Scientist: The target is a polymerase nucleotidyl transferase domain-containing protein from the Parcubacteria group: MSQLSKQDKNALDEFKKKLADSSKYDLPNLILFGSKARGNARKNSDLDLLIIFKKLTPQKRWLVSDLATEIFLEREIDISPHVYSKKEYEDFLKLQTPFTLSIKKEGITV

The starting nanobody, numbered sequentially rather than by an antibody scheme, is: QVQLVESGGGLVQAGDSLRLSCAASGLTLSPNVMGWFRQAPGREREFVASIGRIAGYAYGTDSVKGRFAISRDNAKNTMYLQMNSLKPEDTAVYYCAAAQVTSSGSKVLYWGQGTQVTVSS

Predicted starting complex, target first:
């Protein structure tokens, strides 16, 4: 993982475990992006995560938001989730904006 | 103003049970997560358990797993901690906490004042 502290890694590992425990029938793909992925994070930068489900429901959005908030409560590490369905993500990438190109170049599957 | 009020603490003997409550007021929406922390004398505050808005979604630290059960009534913005098989090591001030995600995506924490739990041998 690029520029992740020990506390960041522990928070991310716990988030992944809890998400897997709650979503075992549709495990999402997780991609770290933003300054922590680029290696130019400032102190207290968020952990920016793309979270990609095969099929997205309001319940999955709520689960992700609640889990990120639980990690913040427990560890004071701020996971900033960006949730997509697989179709939405693929369509998003086709736009080829500077942002989507940076995800392709610098995104880290975690 | 947001307020979290703990109740249900007290003095009990080892092996007894207690039920803690935390009522949240002043929130327009249910908090994303509510949780319990505890602080024993001379120790750092430690996480005990938390519960999200989704039914059946709850987490607890290993030291209390199987003995404590957390639950939540979203309609009342109230959280409960059922503490069974209490041990002297559980003696601490228990704090309620709530976390909410704002419309901008920022996270805000709220803390209660604490309730004392004392478990004698």
């Amino acid at each position: 993982m690029s520029q992740l502290s020990k506390q960041d890694k522990n928070a991310l590992d716990e988030f992944k475990k809890k998400l897997a425990d709650s979503s075992k029938y549709d495990l999402p793909n997780l991609i770290l992006f933003g300054s922590k992925a680029r290696g130019n994070a400032r102190k207290n930068s968020d952990l920016d995560l793309l979270i990609i489900f095969k099929k997205l429901t309001p319940q999955k959005r709520w689960l992700v938001s609640d889990l990120a908030t639980e990690i913040f409560l427990e560890r004071e590490i701020d996971i900033s989730p960006h949730v997509y369905s697989k179709k939405e993500y693929e369509d998003f990438l086709k736009l080829q904006t500077p942002f989507t190109l940076s995800i392709k170049k610098e995104g880290i599957t975690v | 103003q947001v307020q979290l009020v703990e109740s249900g603490g007290g003095l009990v003997q080892a092996g007894d049970s207690l039920r803690l409550s935390c009522a949240a007021s002043g929130l327009t929406l249910s908090p994303n997560v509510m949780g319990w922390f505890r602080q024993a004398p001379g120790r750092e505050r430690e996480f005990v358990a938390s519960i999200g808005r989704i039914a059946g979604y709850a987490y607890g630290t290993d030291s209390v797993k199987g003995r404590f059960a957390i639950s939540r009534d979203n309609a009342k913005n109230t959280m409960y901690l059922q503490m069974n098989s209490l041990k002297p090591e559980d003696t601490a001030v228990y704090y309620c906490a709530a976390a909410q995600v704002t419309s901008s995506g920022s996270k805000v924490l709220y803390w209660g004042q604490g309730t004392q739990v004392t478990v004698s041998s």

Where does it sit?

Colleague: Mainly along a target helix carrying Trp62, acidic Asp66 and Glu70, and hydrophobic Phe72 and Leu73, with CDR3 reaching Asp78 and Ile79 on a nearby strand. All structures and binding outcomes here are computer predictions, not measurements.

Scientist: Before I order Q100L with K107I in CDR3, do they hurt binding?

Colleague: Yes, predicted binding suffers badly, and no reliable pose emerges. Gln100 only grazes the target, but Lys107 lies against its Ala68, Thr69 and Phe72, forms a salt bridge with Asp78 and hydrogen-bonds to the Ile79 backbone. Isoleucine can make neither polar link, though the changes aren't tested separately.

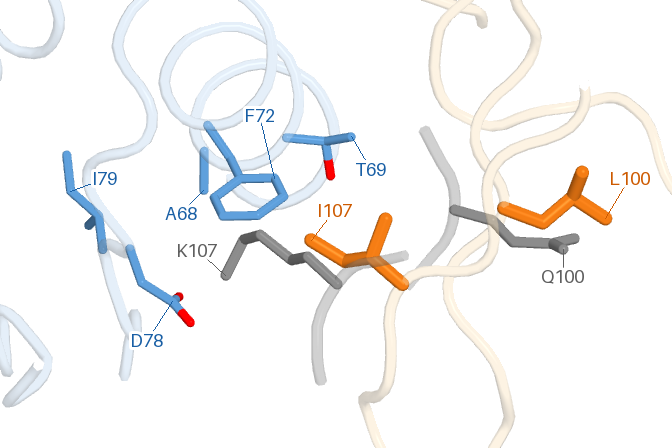
K107I and Q100L near target Phe72, Asp78 and Ile79, with old side chains gray, new ones orange and target residues blue. Only one of the repeated predictions is pictured each time, with dashes for its possible hydrogen bonds; the discussion ignores those that don't recur across predictions.

Scientist: Do Y57F in CDR2 and L109F in CDR3 make it a weaker binder?

Colleague: Yes, far weaker in the prediction, with no dependable pose. Tyr57 merely brushes target Lys18, while Leu109 rests on target Phe72 and Leu73, where a rigid ring may not fit.

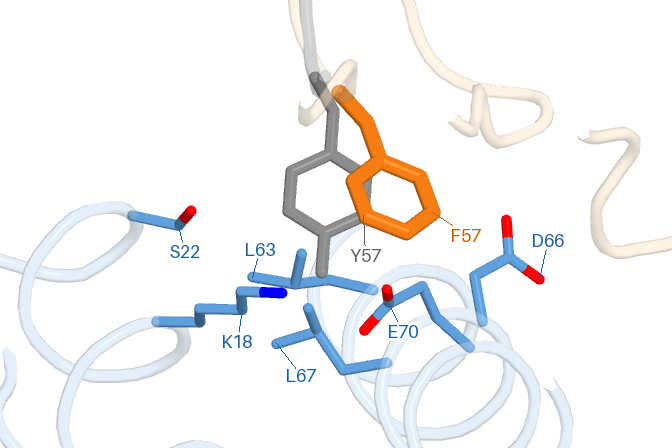
Y57F near target Lys18, Leu63 and Leu67.

Scientist: Which way does K107Y alone shift affinity?

Colleague: Sharply downward, by prediction. Tyrosine gives up the charge that pairs with target Asp78, but without a credible pose the cause stays uncertain.

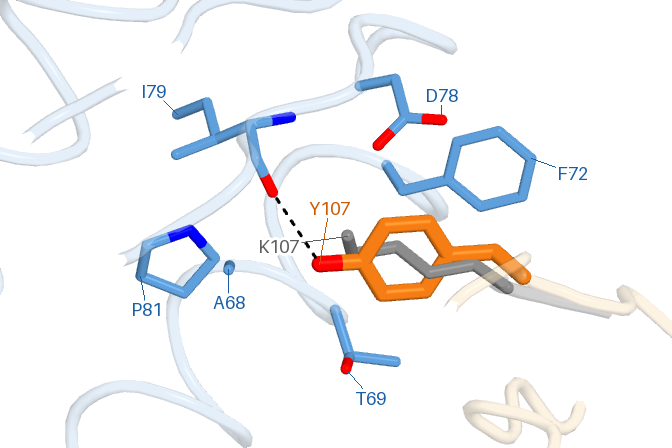
K107Y near target Phe72, Asp78 and Ile79.

Scientist: Does V108W, next door, strengthen the hold?

Colleague: No, modelled binding gets much weaker and the pose is unresolved. Val108 has no stable contact with the target, so lost contacts don't explain it.

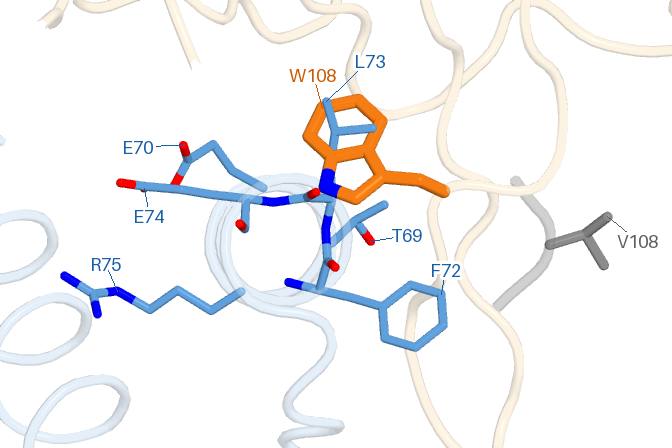
V108W laid onto the earlier design's pose, near target Phe72 and Leu73.

Scientist: Would I54F in CDR2, with L109A, hurt binding?

Colleague: No, the pair is predicted to help, and this becomes the working design. Ile54 touches target Trp62; the broader Phe54 also reaches Asp66. Ala109 largely withdraws from target Phe72 and Leu73. Either the added ring or the reduced bulk could be responsible.

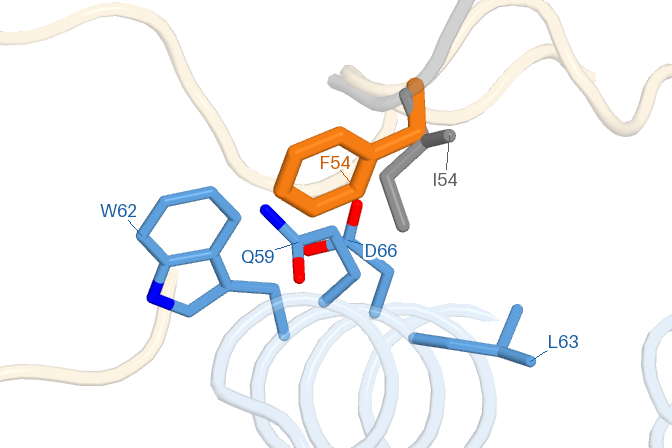
I54F near target Trp62 and Asp66.

Scientist: Does K107L weaken that design?

Colleague: Yes, greatly, according to the prediction. Leucine still meets target Thr69, Phe72 and Asp78, but loses Ala68, the salt bridge and the Ile79 backbone bond. Hydrophobic packing alone seems insufficient here.

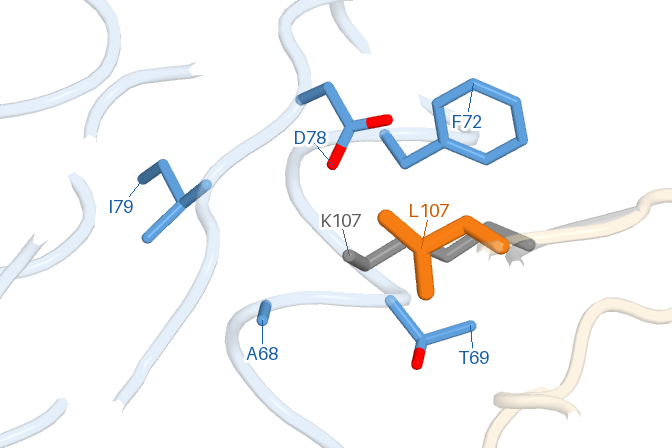
K107L near target Thr69, Phe72 and Asp78.

Scientist: Predict the direction for V33H in CDR1 with A109F.

Colleague: Affinity likely drops steeply, and no convincing pose remains. Val33 sits against target Asp66, Thr69 and Glu70, and Ala109 skims Phe72 and Leu73. Either new ring might crowd the helix.

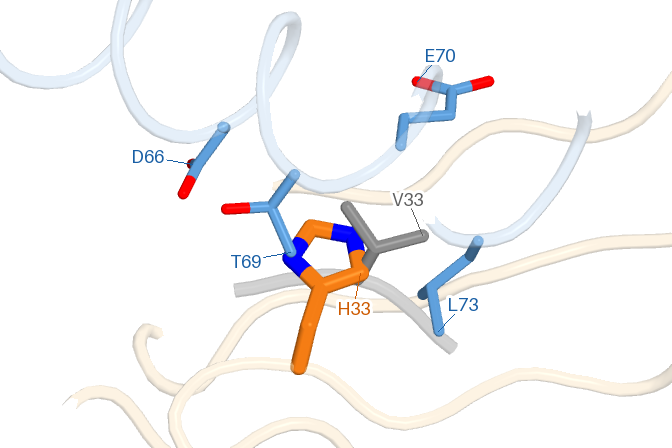
V33H near target Asp66, Thr69 and Glu70.

Scientist: Do S50E, R53H and F54L in CDR2, plus A99I in CDR3, tighten binding?

Colleague: No, computed binding is far weaker, without a trustworthy pose. Ser50 hydrogen-bonds to target Glu70, which glutamate could repel. The other changes remove a positive charge near target Asp66, take the ring off Trp62 and add bulk against Leu73. Blame can't be divided.

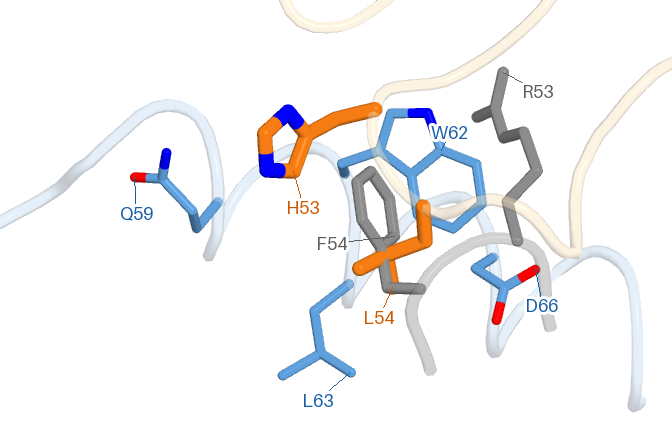
F54L and R53H near target Trp62 and Asp66.

Scientist: Before K107V goes on the order sheet, does it do harm?

Colleague: Yes, predicted binding falls heavily and the pose is uncertain. Short, nonpolar valine presumably cannot span the gap to the target's Ile79 backbone as lysine does.

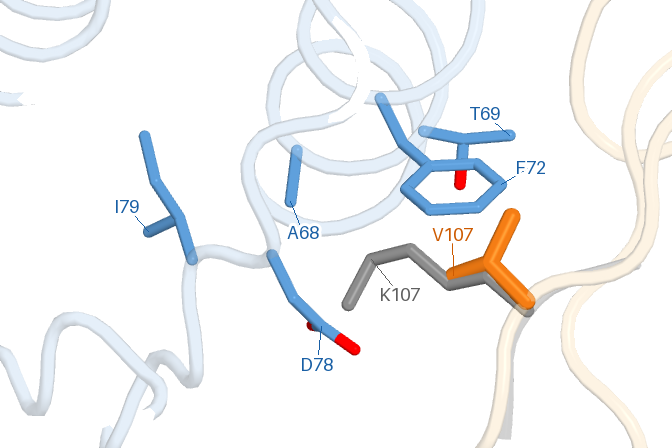
K107V near target Asp78 and Ile79.

Scientist: Do F54Y, Y57D, V101N and V108L make a weaker binder?

Colleague: Yes, weaker as modelled. In the working design, Tyr57 lies on target Leu63, Asp66 and Leu67 and bonds to the Asp66 backbone. Asp57 trades that for a hydrogen bond to target Ser22. Tyr54 keeps target Trp62, Asn101 bonds to Ser65, and Leu108 makes no lasting contact. New hydrogen bonds may not repay uncovering the leucines.

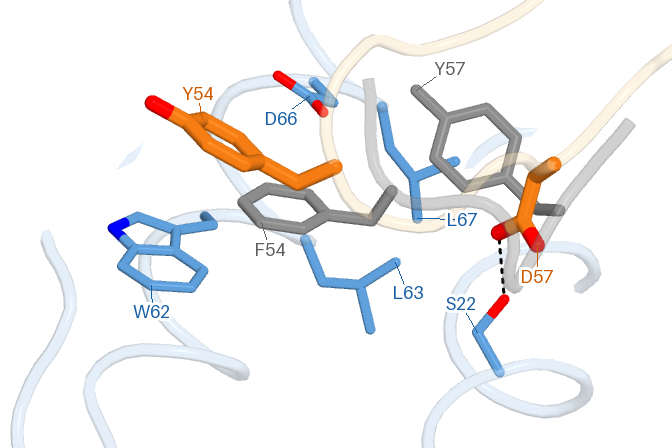
Y57D and F54Y near target Ser22, Trp62, Leu63 and Leu67.

Scientist: Where does Y57W take affinity?

Colleague: Likely upward, making this the working design. Tryptophan covers target Asp66, Leu67 and Glu70, giving up Leu63 and tyrosine's hydrogen bond. Elsewhere Arg53 loses its backbone bond to target Asp66, while Val33 gains packing against Leu73 and Ser50 against Glu70. The larger ring may seat the binder better along the helix.

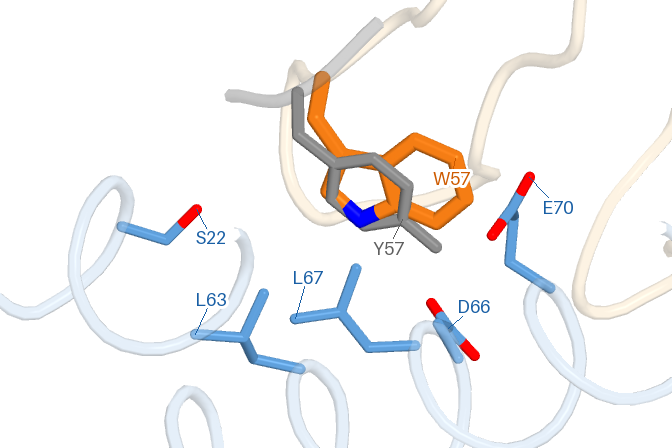
Y57W near target Asp66, Leu67 and Glu70.

Scientist: Do G52L and W57Y in CDR2, with S106G and K107Y, strengthen the hold?

Colleague: Yes, predicted binding strengthens, and all four enter the working design. Gly52 has no steady contact, but Leu52 covers target Asp66, Leu67 and Glu70, the patch Trp57 vacates. Tyr57 meets target Ser22 and Leu63, and Phe54 gains Gln59 and Leu63. Tyr107 loses the salt bridge yet keeps lysine's packing and Ile79 backbone bond.

K107Y fares badly in the starting design, so its surroundings evidently matter. Gly106 stays off the target but might let the loop accommodate the ring.

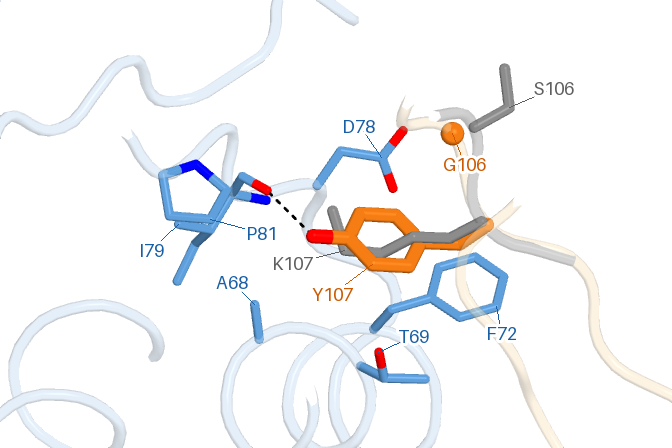
K107Y and S106G near target Phe72, Asp78 and Ile79.

Scientist: Would N32Q in CDR1 and Y59F in CDR2 cost me binding?

Colleague: Yes, a great deal, the prediction says. Gln32 adds hydrogen bonds to target Ser65 and Thr69 but stops packing against Asp66. Phe59, lacking the hydroxyl, loses target Glu70. Arg53's backbone bond to Asp66, regained in the working design, disappears, and Phe54 leaves Gln59 and Leu63. The changes may displace CDR2.

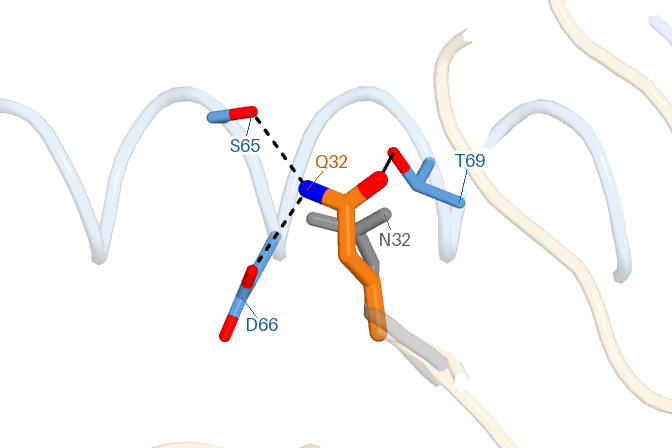
N32Q near target Ser65, Asp66 and Thr69.

Scientist: Does reverting with L52G and Y107K weaken it?

Colleague: Yes, it is expected to be much weaker. Lys107 restores the salt bridge to target Asp78, but Gly52 leaves Leu67 and Glu70 and only grazes Asp66. With Trp57 also gone, losing that cover is a plausible cause, though it isn't isolated.

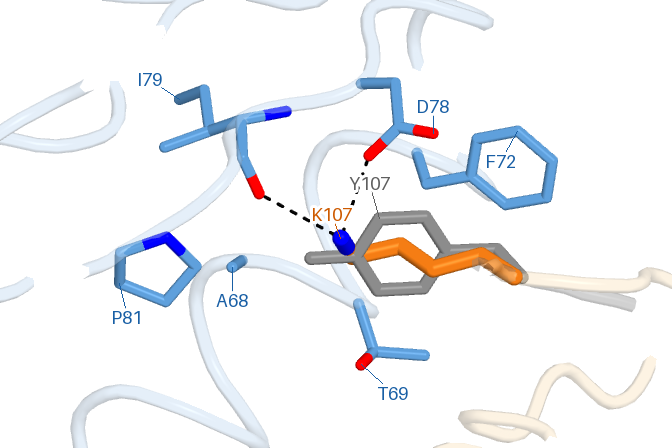
Y107K near target Phe72, Asp78 and Ile79.

Scientist: Predict the shift from L52K, F54R, V101Y and A109Y.

Colleague: Affinity likely plunges, with no settled pose. Positive charges might seem suited to this acidic helix, but they replace side chains covering target Trp62, Leu63 and Leu67. The tyrosines also add bulk near target Thr69 and Phe72. Any of these could contribute.

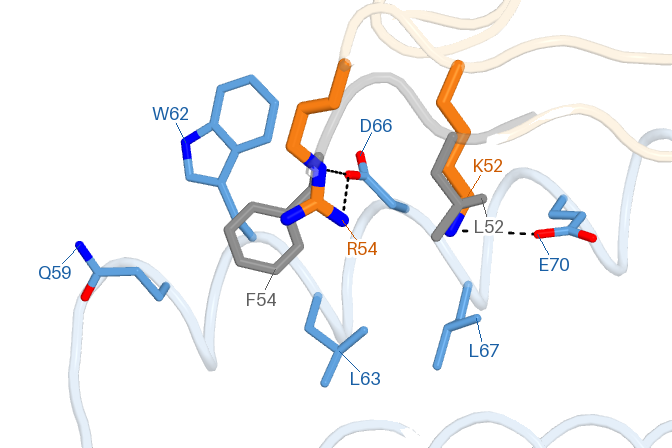
L52K and F54R near target Trp62, Asp66, Leu67 and Glu70.

Scientist: Do F54I and Y59A improve the grip?

Colleague: No, modelled binding weakens greatly. Ile54 keeps target Gln59 and Leu63 but loses Trp62. Tyr59 lies across target Lys18, Leu67 and Glu70, a surface alanine scarcely reaches. Both changes strip away aromatic packing, which probably explains the loss.

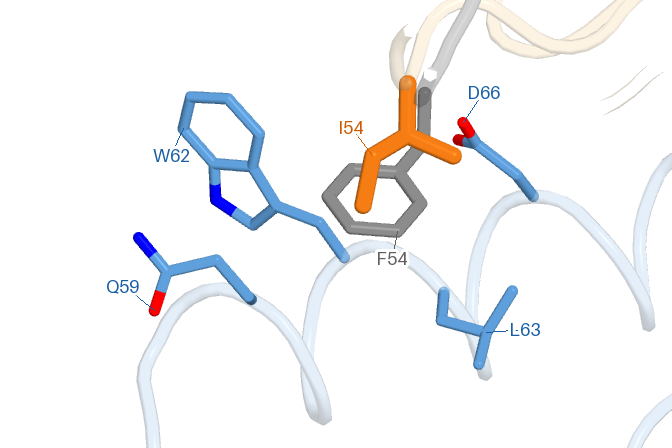
F54I near target Gln59, Trp62 and Leu63.

Scientist: Which design is best overall?

Colleague: The one carrying G52L, I54F, S106G, K107Y and L109A, with a confidently modelled interface and far better predicted binding than the start: QVQLVESGGGLVQAGDSLRLSCAASGLTLSPNVMGWFRQAPGREREFVASILRFAGYAYGTDSVKGRFAISRDNAKNTMYLQMNSLKPEDTAVYYCAAAQVTSSGGYVAYWGQGTQVTVSS

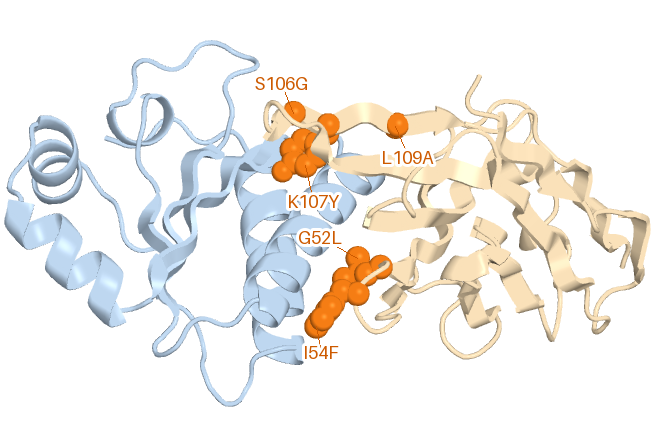
The final complex, with the target pale blue, the binder pale orange and side chains differing from the start as orange spheres.

Scientist: So what does this target want?

Colleague: The predictions favor broad hydrophobic and aromatic cover from CDR2: Phe54 on target Trp62 and Leu63, Tyr59 across Lys18 and Leu67, and either Trp57, or Leu52 with Tyr57, covering the patch around Leu67. The binder's Asn32 and Arg53 supply polar partners for target Asp66, and Ser50 for Glu70.

Binder position 107 appears to need a long side chain that packs against target Phe72 and hydrogen-bonds to the Ile79 backbone: lysine, or tyrosine in suitable surroundings. Small Ala99 and Ala109, with framework Phe37 and Trp111, surround target Phe72 and Leu73.

The predictions argue against aliphatic residues at binder position 107 and tryptophan at 108. More tentatively, since these changes come in groups, they disfavor rings at 33 or 109, glutamate at 50, and charges replacing the hydrophobic cover in CDR2.